# A nanobody against a putative pterin-4-alpha-carbinolamine dehydratase

The nanobody covered a patch near the N-terminus of a putative pterin-4-alpha-carbinolamine dehydratase from Prochlorococcus marinus. This surface comprised a helix bearing charged and aliphatic side chains, a neighboring strand and a short loop. All structures and binding effects described here were computed, and none was measured.

Target sequence: MEPYLLRDEELKELVVKIPGWEIKSEQIQREFSFANFIEAFSFMTKVALICEKYNHHPNWENIYSKVIISLNTHDLGGITNLDQTLASEINKIFDQ

Starting nanobody: EVQLVESGGGLVEAGGSLRLSCVASGLTSDLEIMAWFRQVPGQEREFVSHIRVDDDKTYYADSVKGRFTISRDNAKNAMYLQMNELKPDDTAVYYCAAVLILYSRGRYRDYRAFWGQGTQVTVSS

Predicted structure:
């Protein structure tokens, strides 16, 4: 997949196309909450596999049962179709 | 504080019509987009239609073009979906969504979507 910057109209639409993600400081970001640390870490492991598949990796943090994931495409200086696609895949993992 | 309340769902026979309403309240910043999505249990939420607030330009999913019409009442922060020629495949929970701009400074713009609780539409054959 070849990444390209999303236009402002596409960014507005993105937040409804991938529920739970918001645009913040040139990144898309979502917080995920789990019952406990094991569930949060298991989620992160599944997400890591998808990130390796796309060769695209988030800035993320885990605080106990919470995971915060932030995505952008540093090489292009913004939010891309690749970020949106990866966010959608992450949502599919969370919704399982 | 931001609340979206859908109404107008119900049971209707195939070929019939329904009009959905969504009223936004508690807005703390400008609306950019109002949208309708629908969801069948066990499936992903599907785009139906949206309207841009600044110029009222409308967009539709292919599956509803020519049958559904989105409109907006600017004075009431309300949005409507007129659904004509309903088919059993239109059966779903319909969600209203609003996109607000929470922050704008220079090139940085922060957007967030707010969602209603949904209204059931059931189309019998």
């Amino acid at each position: 997949m070849e990444p390209y910057l999303l236009r402002d109209e596409e960014l507005k639409e993105l937040v409804v196309k991938i529920p739970g993600w918001e645009i913040k400081s040139e990144q898309i970001q979502r917080e995920f909450s789990f019952a406990n640390f094991i569930e949060a870490f298991s989620f992160m492991t599944k997400v890591a596999l998808i990130c390796e598949k796309y060769n695209h990796h988030p800035n993320w943090e885990n605080i106990y049962s919470k995971v915060i994931i932030s995505l952008n495409t540093h090489d292009l200086g913004g939010i891309t179709n690749l970020d949106q696609t990866l966010a959608s895949e992450i949502n599919k993992i969370f919704d399982q | 504080e931001v609340q979206l309340v859908e109404s107008g769902g119900g049971l209707v026979e195939a070929g019939g019509s329904l009009r959905l309403s969504c009223v936004a309240s508690g807005l703390t910043s400008d609306l950019e987009i109002m949208a309708w999505f629908r969801q069948v249990p066990g499936q992903e939420r599907e785009f139906v239609s949206h309207i841009r607030v600044d110029d009222d330009k409308t967009y539709y999913a292919d599956s509803v073009k020519g049958r559904f019409t989105i409109s907006r009442d600017n004075a009431k922060n309300a949005m409507y979906l007129q659904m004509n020629e309903l088919k059993p495949d239109d059966t779903a929970v319909y969600y209203c969504a609003a996109v607000l701009i929470l922050y704008s400074r220079g090139r940085y713009r922060d957007y967030r979507a707010f969602w209603g609780q949904g209204t059931q539409v059931t189309v019998s054959s």

Numbering runs sequentially along each chain rather than following an antibody scheme. The binder's CDR1 and CDR2 loops faced the target helix at Glu9, Lys12 and Glu13, while CDR3 reached from that helix to target residues Glu22 through Glu26. Every change was made in the binder, and each variant was compared with the baseline, the best design up to then.

## Leucine in place of Ile101, lysine in place of Arg112

The predicted effect of these CDR3 changes on affinity was strongly beneficial, and both entered the baseline. Neither residue at 101 touched the target steadily, and lysine rested against target Glu22 just as arginine had. The contacts left the gain unexplained.

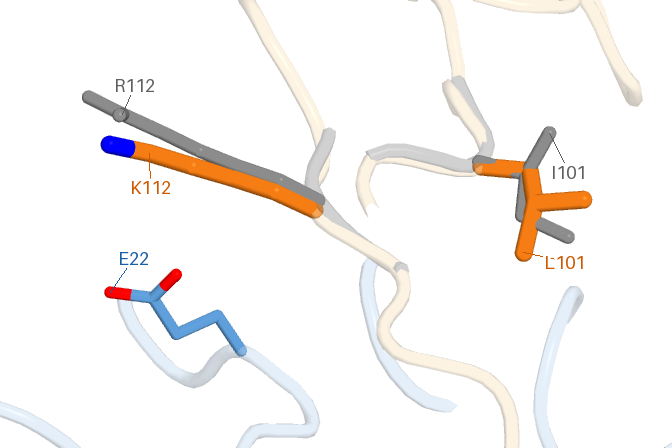
Lysine in place of Arg112 and leucine in place of Ile101, with old side chains gray, new ones orange and target Glu22 blue. The close-ups each come from a single predicted structure, whose polar contacts are dashed; the text counts only contacts that most of the models share.

## Lysines in place of Tyr108 and Arg109

This CDR3 variant was judged beneficial in the model and became the baseline. Arg109 had only grazed target Asp8 and Ile23, whereas Lys109 formed a salt bridge with Asp8. Lys108 kept tyrosine's contact with target Glu26. Placing positive charges beside these acids plausibly helped, though neither change was tested alone.

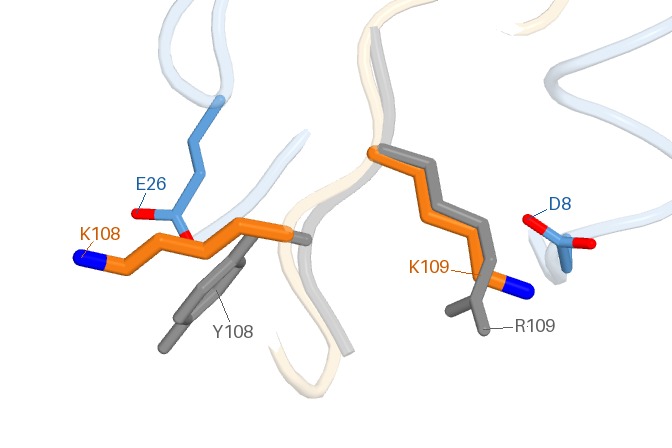
Lysines in place of Tyr108 and Arg109, with target Asp8 and Glu26.

## Histidine in place of Arg52, tyrosine in place of Lys112

These changes were expected to make binding much weaker and were dropped. Arg52 in CDR2 had formed a salt bridge with target Glu9, and Lys112 had lain against target Glu22. The variant could not be placed reliably, so its contacts were unknown.

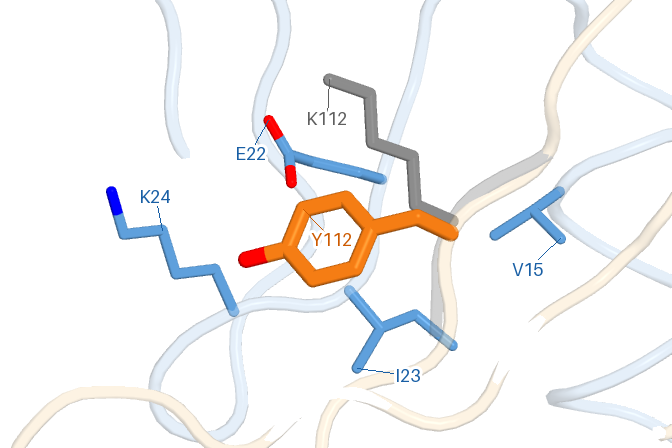
Tyrosine in place of Lys112, overlaid on the baseline pose, with target Val15, Glu22, Ile23 and Lys24.

## Tyrosine in place of Lys108, lysine in place of Ala113

Against the baseline, predicted binding was far inferior, with no trustworthy pose. Tyrosine at 108 had been accommodated earlier, so suspicion fell on 113. There, CDR3's small alanine had nestled against target Val15 and Val16, probably a poor setting for a long, charged side chain.

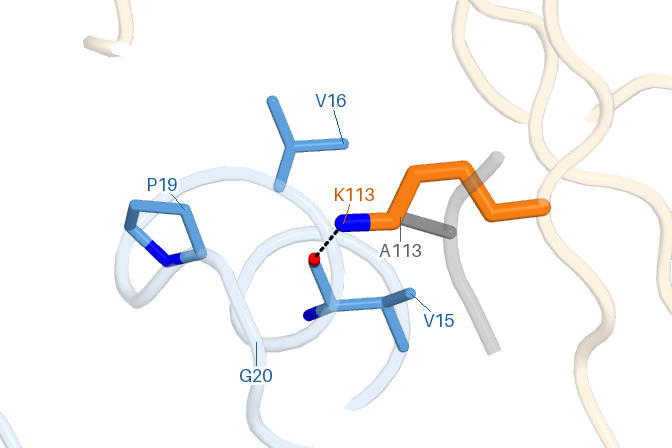
Lysine in place of Ala113, with target Val15, Val16, Pro19 and Gly20.

## Aspartate in place of Lys108, arginine in place of Lys112

The pair left the modelled hold on the target looser. Asp108 still touched target Glu26 but set negative charge against negative charge, and binder Val99 lost contact with target Lys12. Arg112 added a salt bridge to target Glu22, which was not enough to offset the costs.

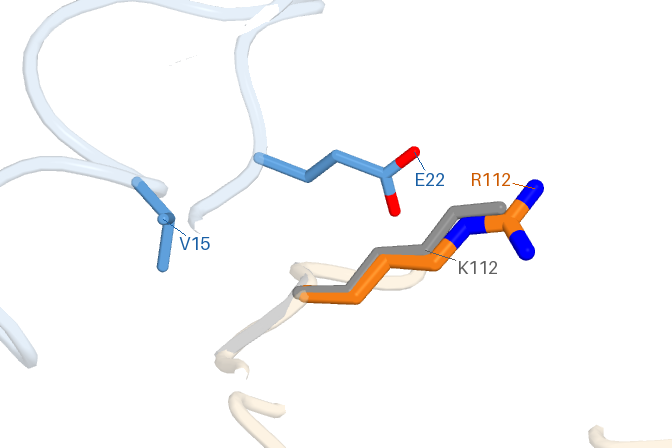
Arginine in place of Lys112, with target Val15 and Glu22.

## Arginine in place of Lys109, glutamine in place of Tyr111

The model expected greatly diminished binding. Tyr111 in CDR3 had hydrogen-bonded to target Asp8 and lain against Leu11, Lys12, Val15 and Ile23. Glutamine retained the backbone hydrogen bond with Ile23 and bonded to Lys12's backbone, but covered much less surface, probably for want of a ring.

Arg109 traded the Asp8 salt bridge for contacts with target Leu11, Ile23 and Ser25. The pose shifted, separating binder Glu32 from target Lys12 and binder His50 from target Glu13.

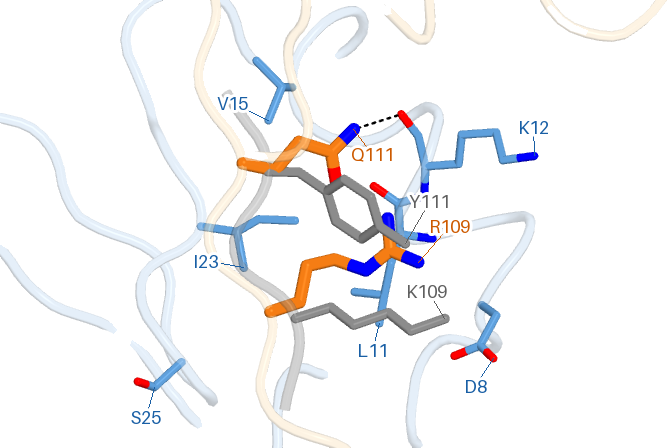
Glutamine in place of Tyr111 and arginine in place of Lys109, with target Asp8, Leu11, Lys12, Val15, Ile23 and Ser25.

## Tyrosine in place of Arg52, methionine in place of Lys108

No appreciable effect on affinity was predicted, and the baseline stood. Tyr52 exchanged the salt bridge with target Glu9 for a hydrogen bond to Glu13, while Met108 still touched target Glu26. Neither positive charge appeared indispensable, although opposing effects could have cancelled.

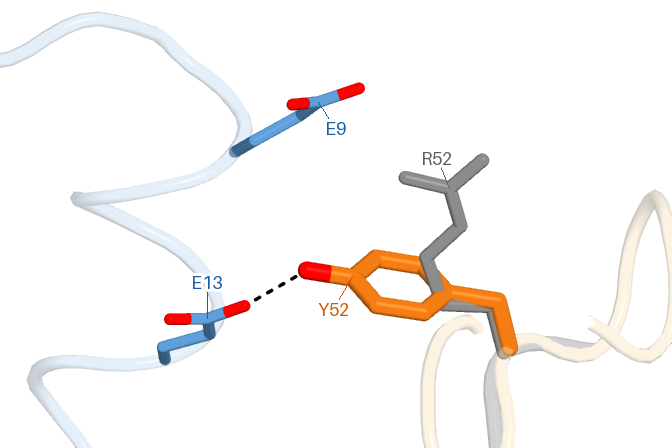
Tyrosine in place of Arg52, with target Glu9 and Glu13.

## Lysine in place of Ala97, glycine in place of Lys112

The computed verdict was strongly detrimental, and no dependable pose emerged. Ala97, at the base of CDR3, had just brushed target Val16, where lysine may have been too bulky. Glycine also removed the side chain that had met target Glu22.

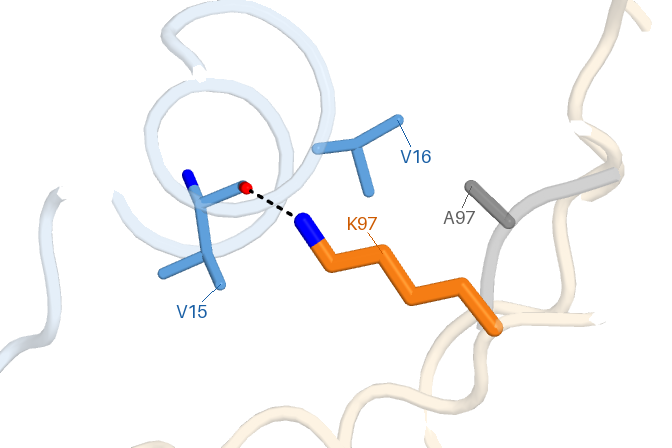
Lysine in place of Ala97, with target Val15 and Val16.

## Serine in place of Glu32, isoleucine in place of Arg52

These changes were predicted to weaken binding. Glu32 in CDR1 had formed a salt bridge with target Lys12, which the short, neutral serine scarcely reached. Ile52 lost the bridge to target Glu9 and found no steady partner, so both losses plausibly contributed.

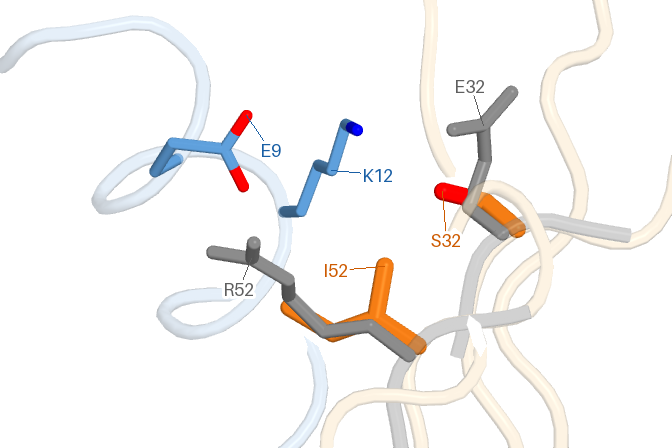
Serine in place of Glu32 and isoleucine in place of Arg52, with target Glu9 and Lys12.

## Aspartate in place of Glu32, glycine in place of Lys108

Modelled binding fell far below the baseline's, and the pose was uncertain. Aspartate kept the charge but may have been too short to pair well with target Lys12. Glycine left no side chain to meet target Glu26 and may have loosened CDR3.

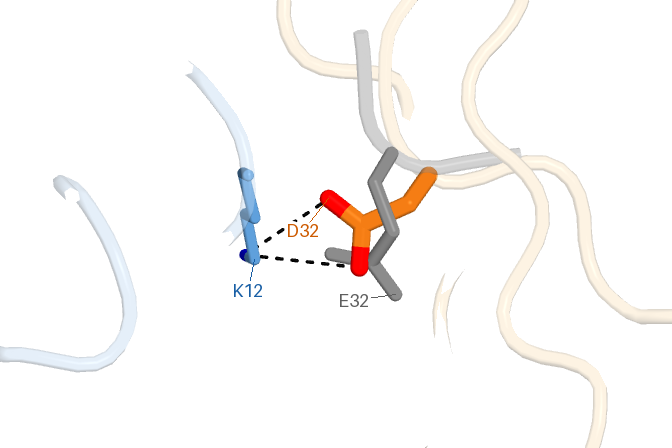
Aspartate in place of Glu32, with target Lys12.

## Glutamine in place of Ile33, lysine in place of Leu102

This pair loosened the predicted hold. Ile33 in CDR1 had pressed against target Lys12, whose hydrocarbon stem can suit a nonpolar neighbor, and glutamine only skimmed it. In CDR3, Lys102 lost leucine's faint contact with target Glu22, despite its complementary charge.

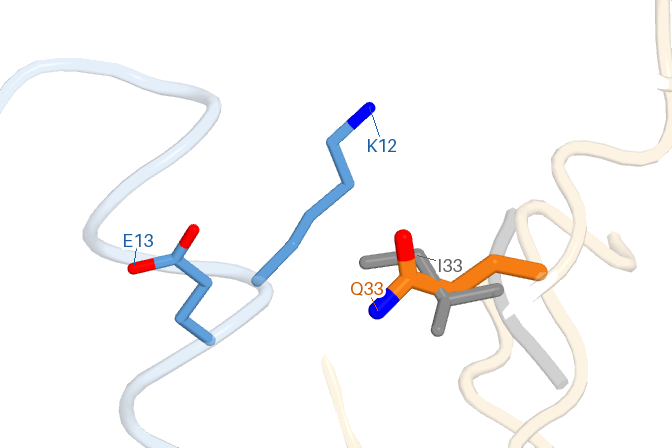
Glutamine in place of Ile33, with target Lys12 and Glu13.

## Proline in place of Lys108, arginine in place of Lys112

Sharply diminished binding was expected, and the model settled on no credible pose. The lysines had touched target Glu26 and Glu22, respectively. Since arginine at 112 had allowed a defined pose before, proline's restriction of the CDR3 backbone was the likelier cause.

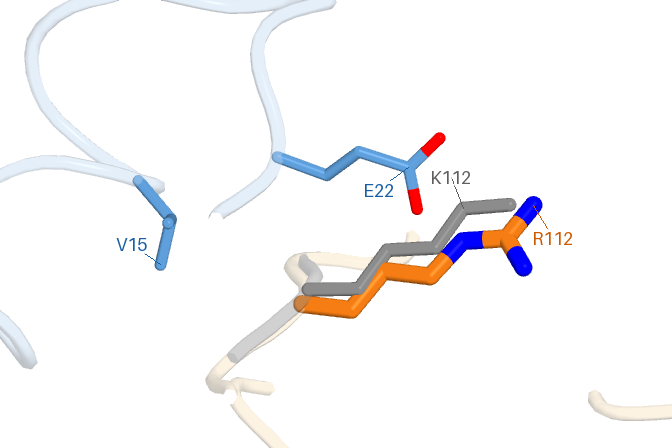
Arginine in place of Lys112, with target Val15 and Glu22.

## Leucine in place of Ile33, phenylalanine in place of Arg52

The predicted effect on affinity was beneficial, and both changes joined the baseline. Leu33 reached target Glu13 as well as Lys12. Phe52 gave up the salt bridge but lay across target Glu9, Lys12 and Glu13, and binder His50 gained a hydrogen bond to Glu13.

Covering the stems of these charged residues apparently outweighed both the lost bridge and the new proximity of binder Asp55 to the like-charged Glu9.

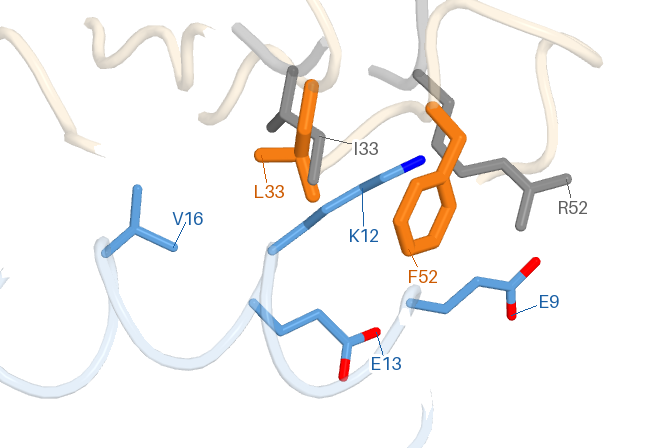
Leucine in place of Ile33 and phenylalanine in place of Arg52, with target Glu9, Lys12, Glu13 and Val16.

## Tyrosine in place of Phe52, proline in place of Tyr111

The model rated this variant strongly detrimental. Tyr52 replaced phenylalanine's packing with hydrogen bonds to target Glu9 and Glu13. Pro111 kept the nonpolar contacts but lost the hydrogen bonds to target Asp8 and the Ile23 backbone, having neither a hydroxyl nor a backbone NH.

That loss probably mattered more, as tyrosine at 52 had been tolerated earlier. A new salt bridge from binder Lys112 to target Glu22 did not compensate.

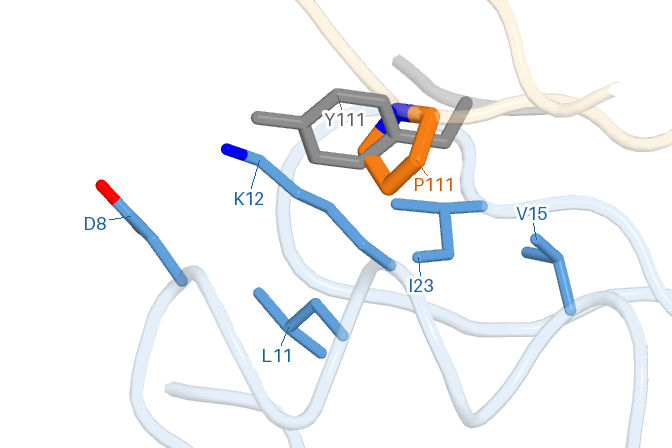
Proline in place of Tyr111, with target Asp8, Leu11, Lys12, Val15 and Ile23.

## Lysine in place of Leu33, glutamate in place of Asp110

Binding was predicted to become much weaker. Lys33 formed a salt bridge with target Glu13, but leucine's packing disappeared, as did binder Phe52's contacts with target Glu9 and Lys12. In CDR3, Glu110 stayed against target Ile23 and Lys24, but its hydrogen bond to Ser25 was no longer to the backbone. Either disturbance could have been responsible.

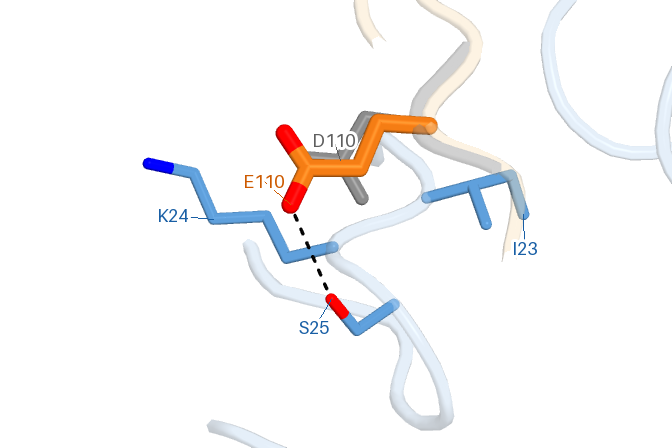
Glutamate in place of Asp110, with target Ile23, Lys24 and Ser25.

## Valine in place of Leu102, phenylalanine in place of Tyr111

This variant's computed binding was far inferior to the baseline's. Phe111 kept the ring but lost the hydrogen bonds to target Asp8 and Ile23, along with the Val15 contact. Val102 gave up only a marginal touch on target Glu22, so the missing hydroxyl seemed the more probable cause.

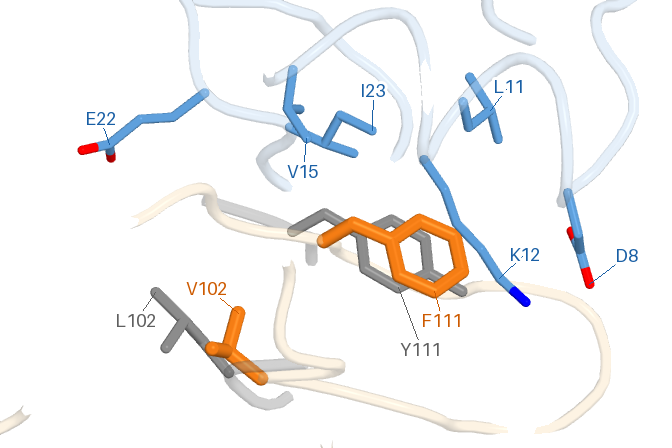
Phenylalanine in place of Tyr111 and valine in place of Leu102, with target Asp8, Leu11, Lys12, Val15, Glu22 and Ile23.

## Isoleucine in place of Lys108, histidine in place of Lys112

The predicted hold became much looser. The new residues still touched target Glu26 and Glu22, respectively, but two positive charges were largely gone. Binder Tyr111 also lost its backbone hydrogen bond with target Ile23, suggesting a disturbed CDR3, and framework Glu44 approached the like-charged target Asp95.

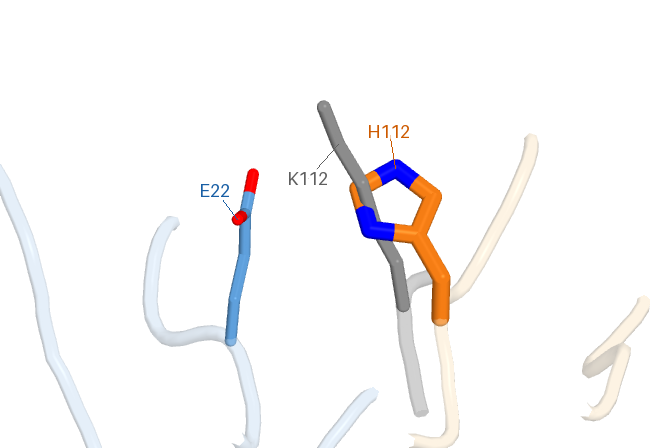
Histidine in place of Lys112, with target Glu22.

## The best design

The best design carried Leu33, Phe52, Leu101, Lys108, Lys109 and Lys112. It was predicted to bind far better than the starting nanobody, through a confidently modelled interface.

Final sequence: EVQLVESGGGLVEAGGSLRLSCVASGLTSDLELMAWFRQVPGQEREFVSHIFVDDDKTYYADSVKGRFTISRDNAKNAMYLQMNELKPDDTAVYYCAAVLLLYSRGRKKDYKAFWGQGTQVTVSS

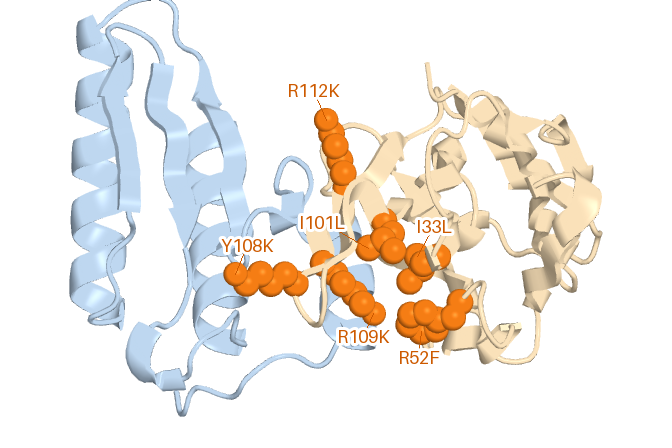
The final complex, with the target pale blue, the binder pale orange and side chains differing from the start shown as orange spheres.

## What this target wanted from a binder

The predictions favored tyrosine at binder position 111, with its ring against target Leu11, Lys12, Val15 and Ile23, its hydroxyl at Asp8 and its backbone bonded to Ile23. Next to it, they favored Asp110, which bonded to the backbone of target Ser25. Over the target helix, they favored nonpolar Leu33 and Phe52 covering the stems of charged residues, with Glu32 reaching target Lys12 and His50 bonding to Glu13.

Lysines at 108, 109 and 112 suited target Glu26, Asp8 and Glu22, respectively, although a variant with methionine at 108 held level. Leu101 accompanied a large predicted gain without steadily touching the target.

The modelling argued against replacing Tyr111, shortening Glu32, placing polar residues at 33, putting aspartate, glycine or proline at 108, and introducing lysine at the small positions 97 and 113. A new salt bridge did not reliably compensate for lost packing. Because changes always came in pairs, these preferences for individual positions remained inferences.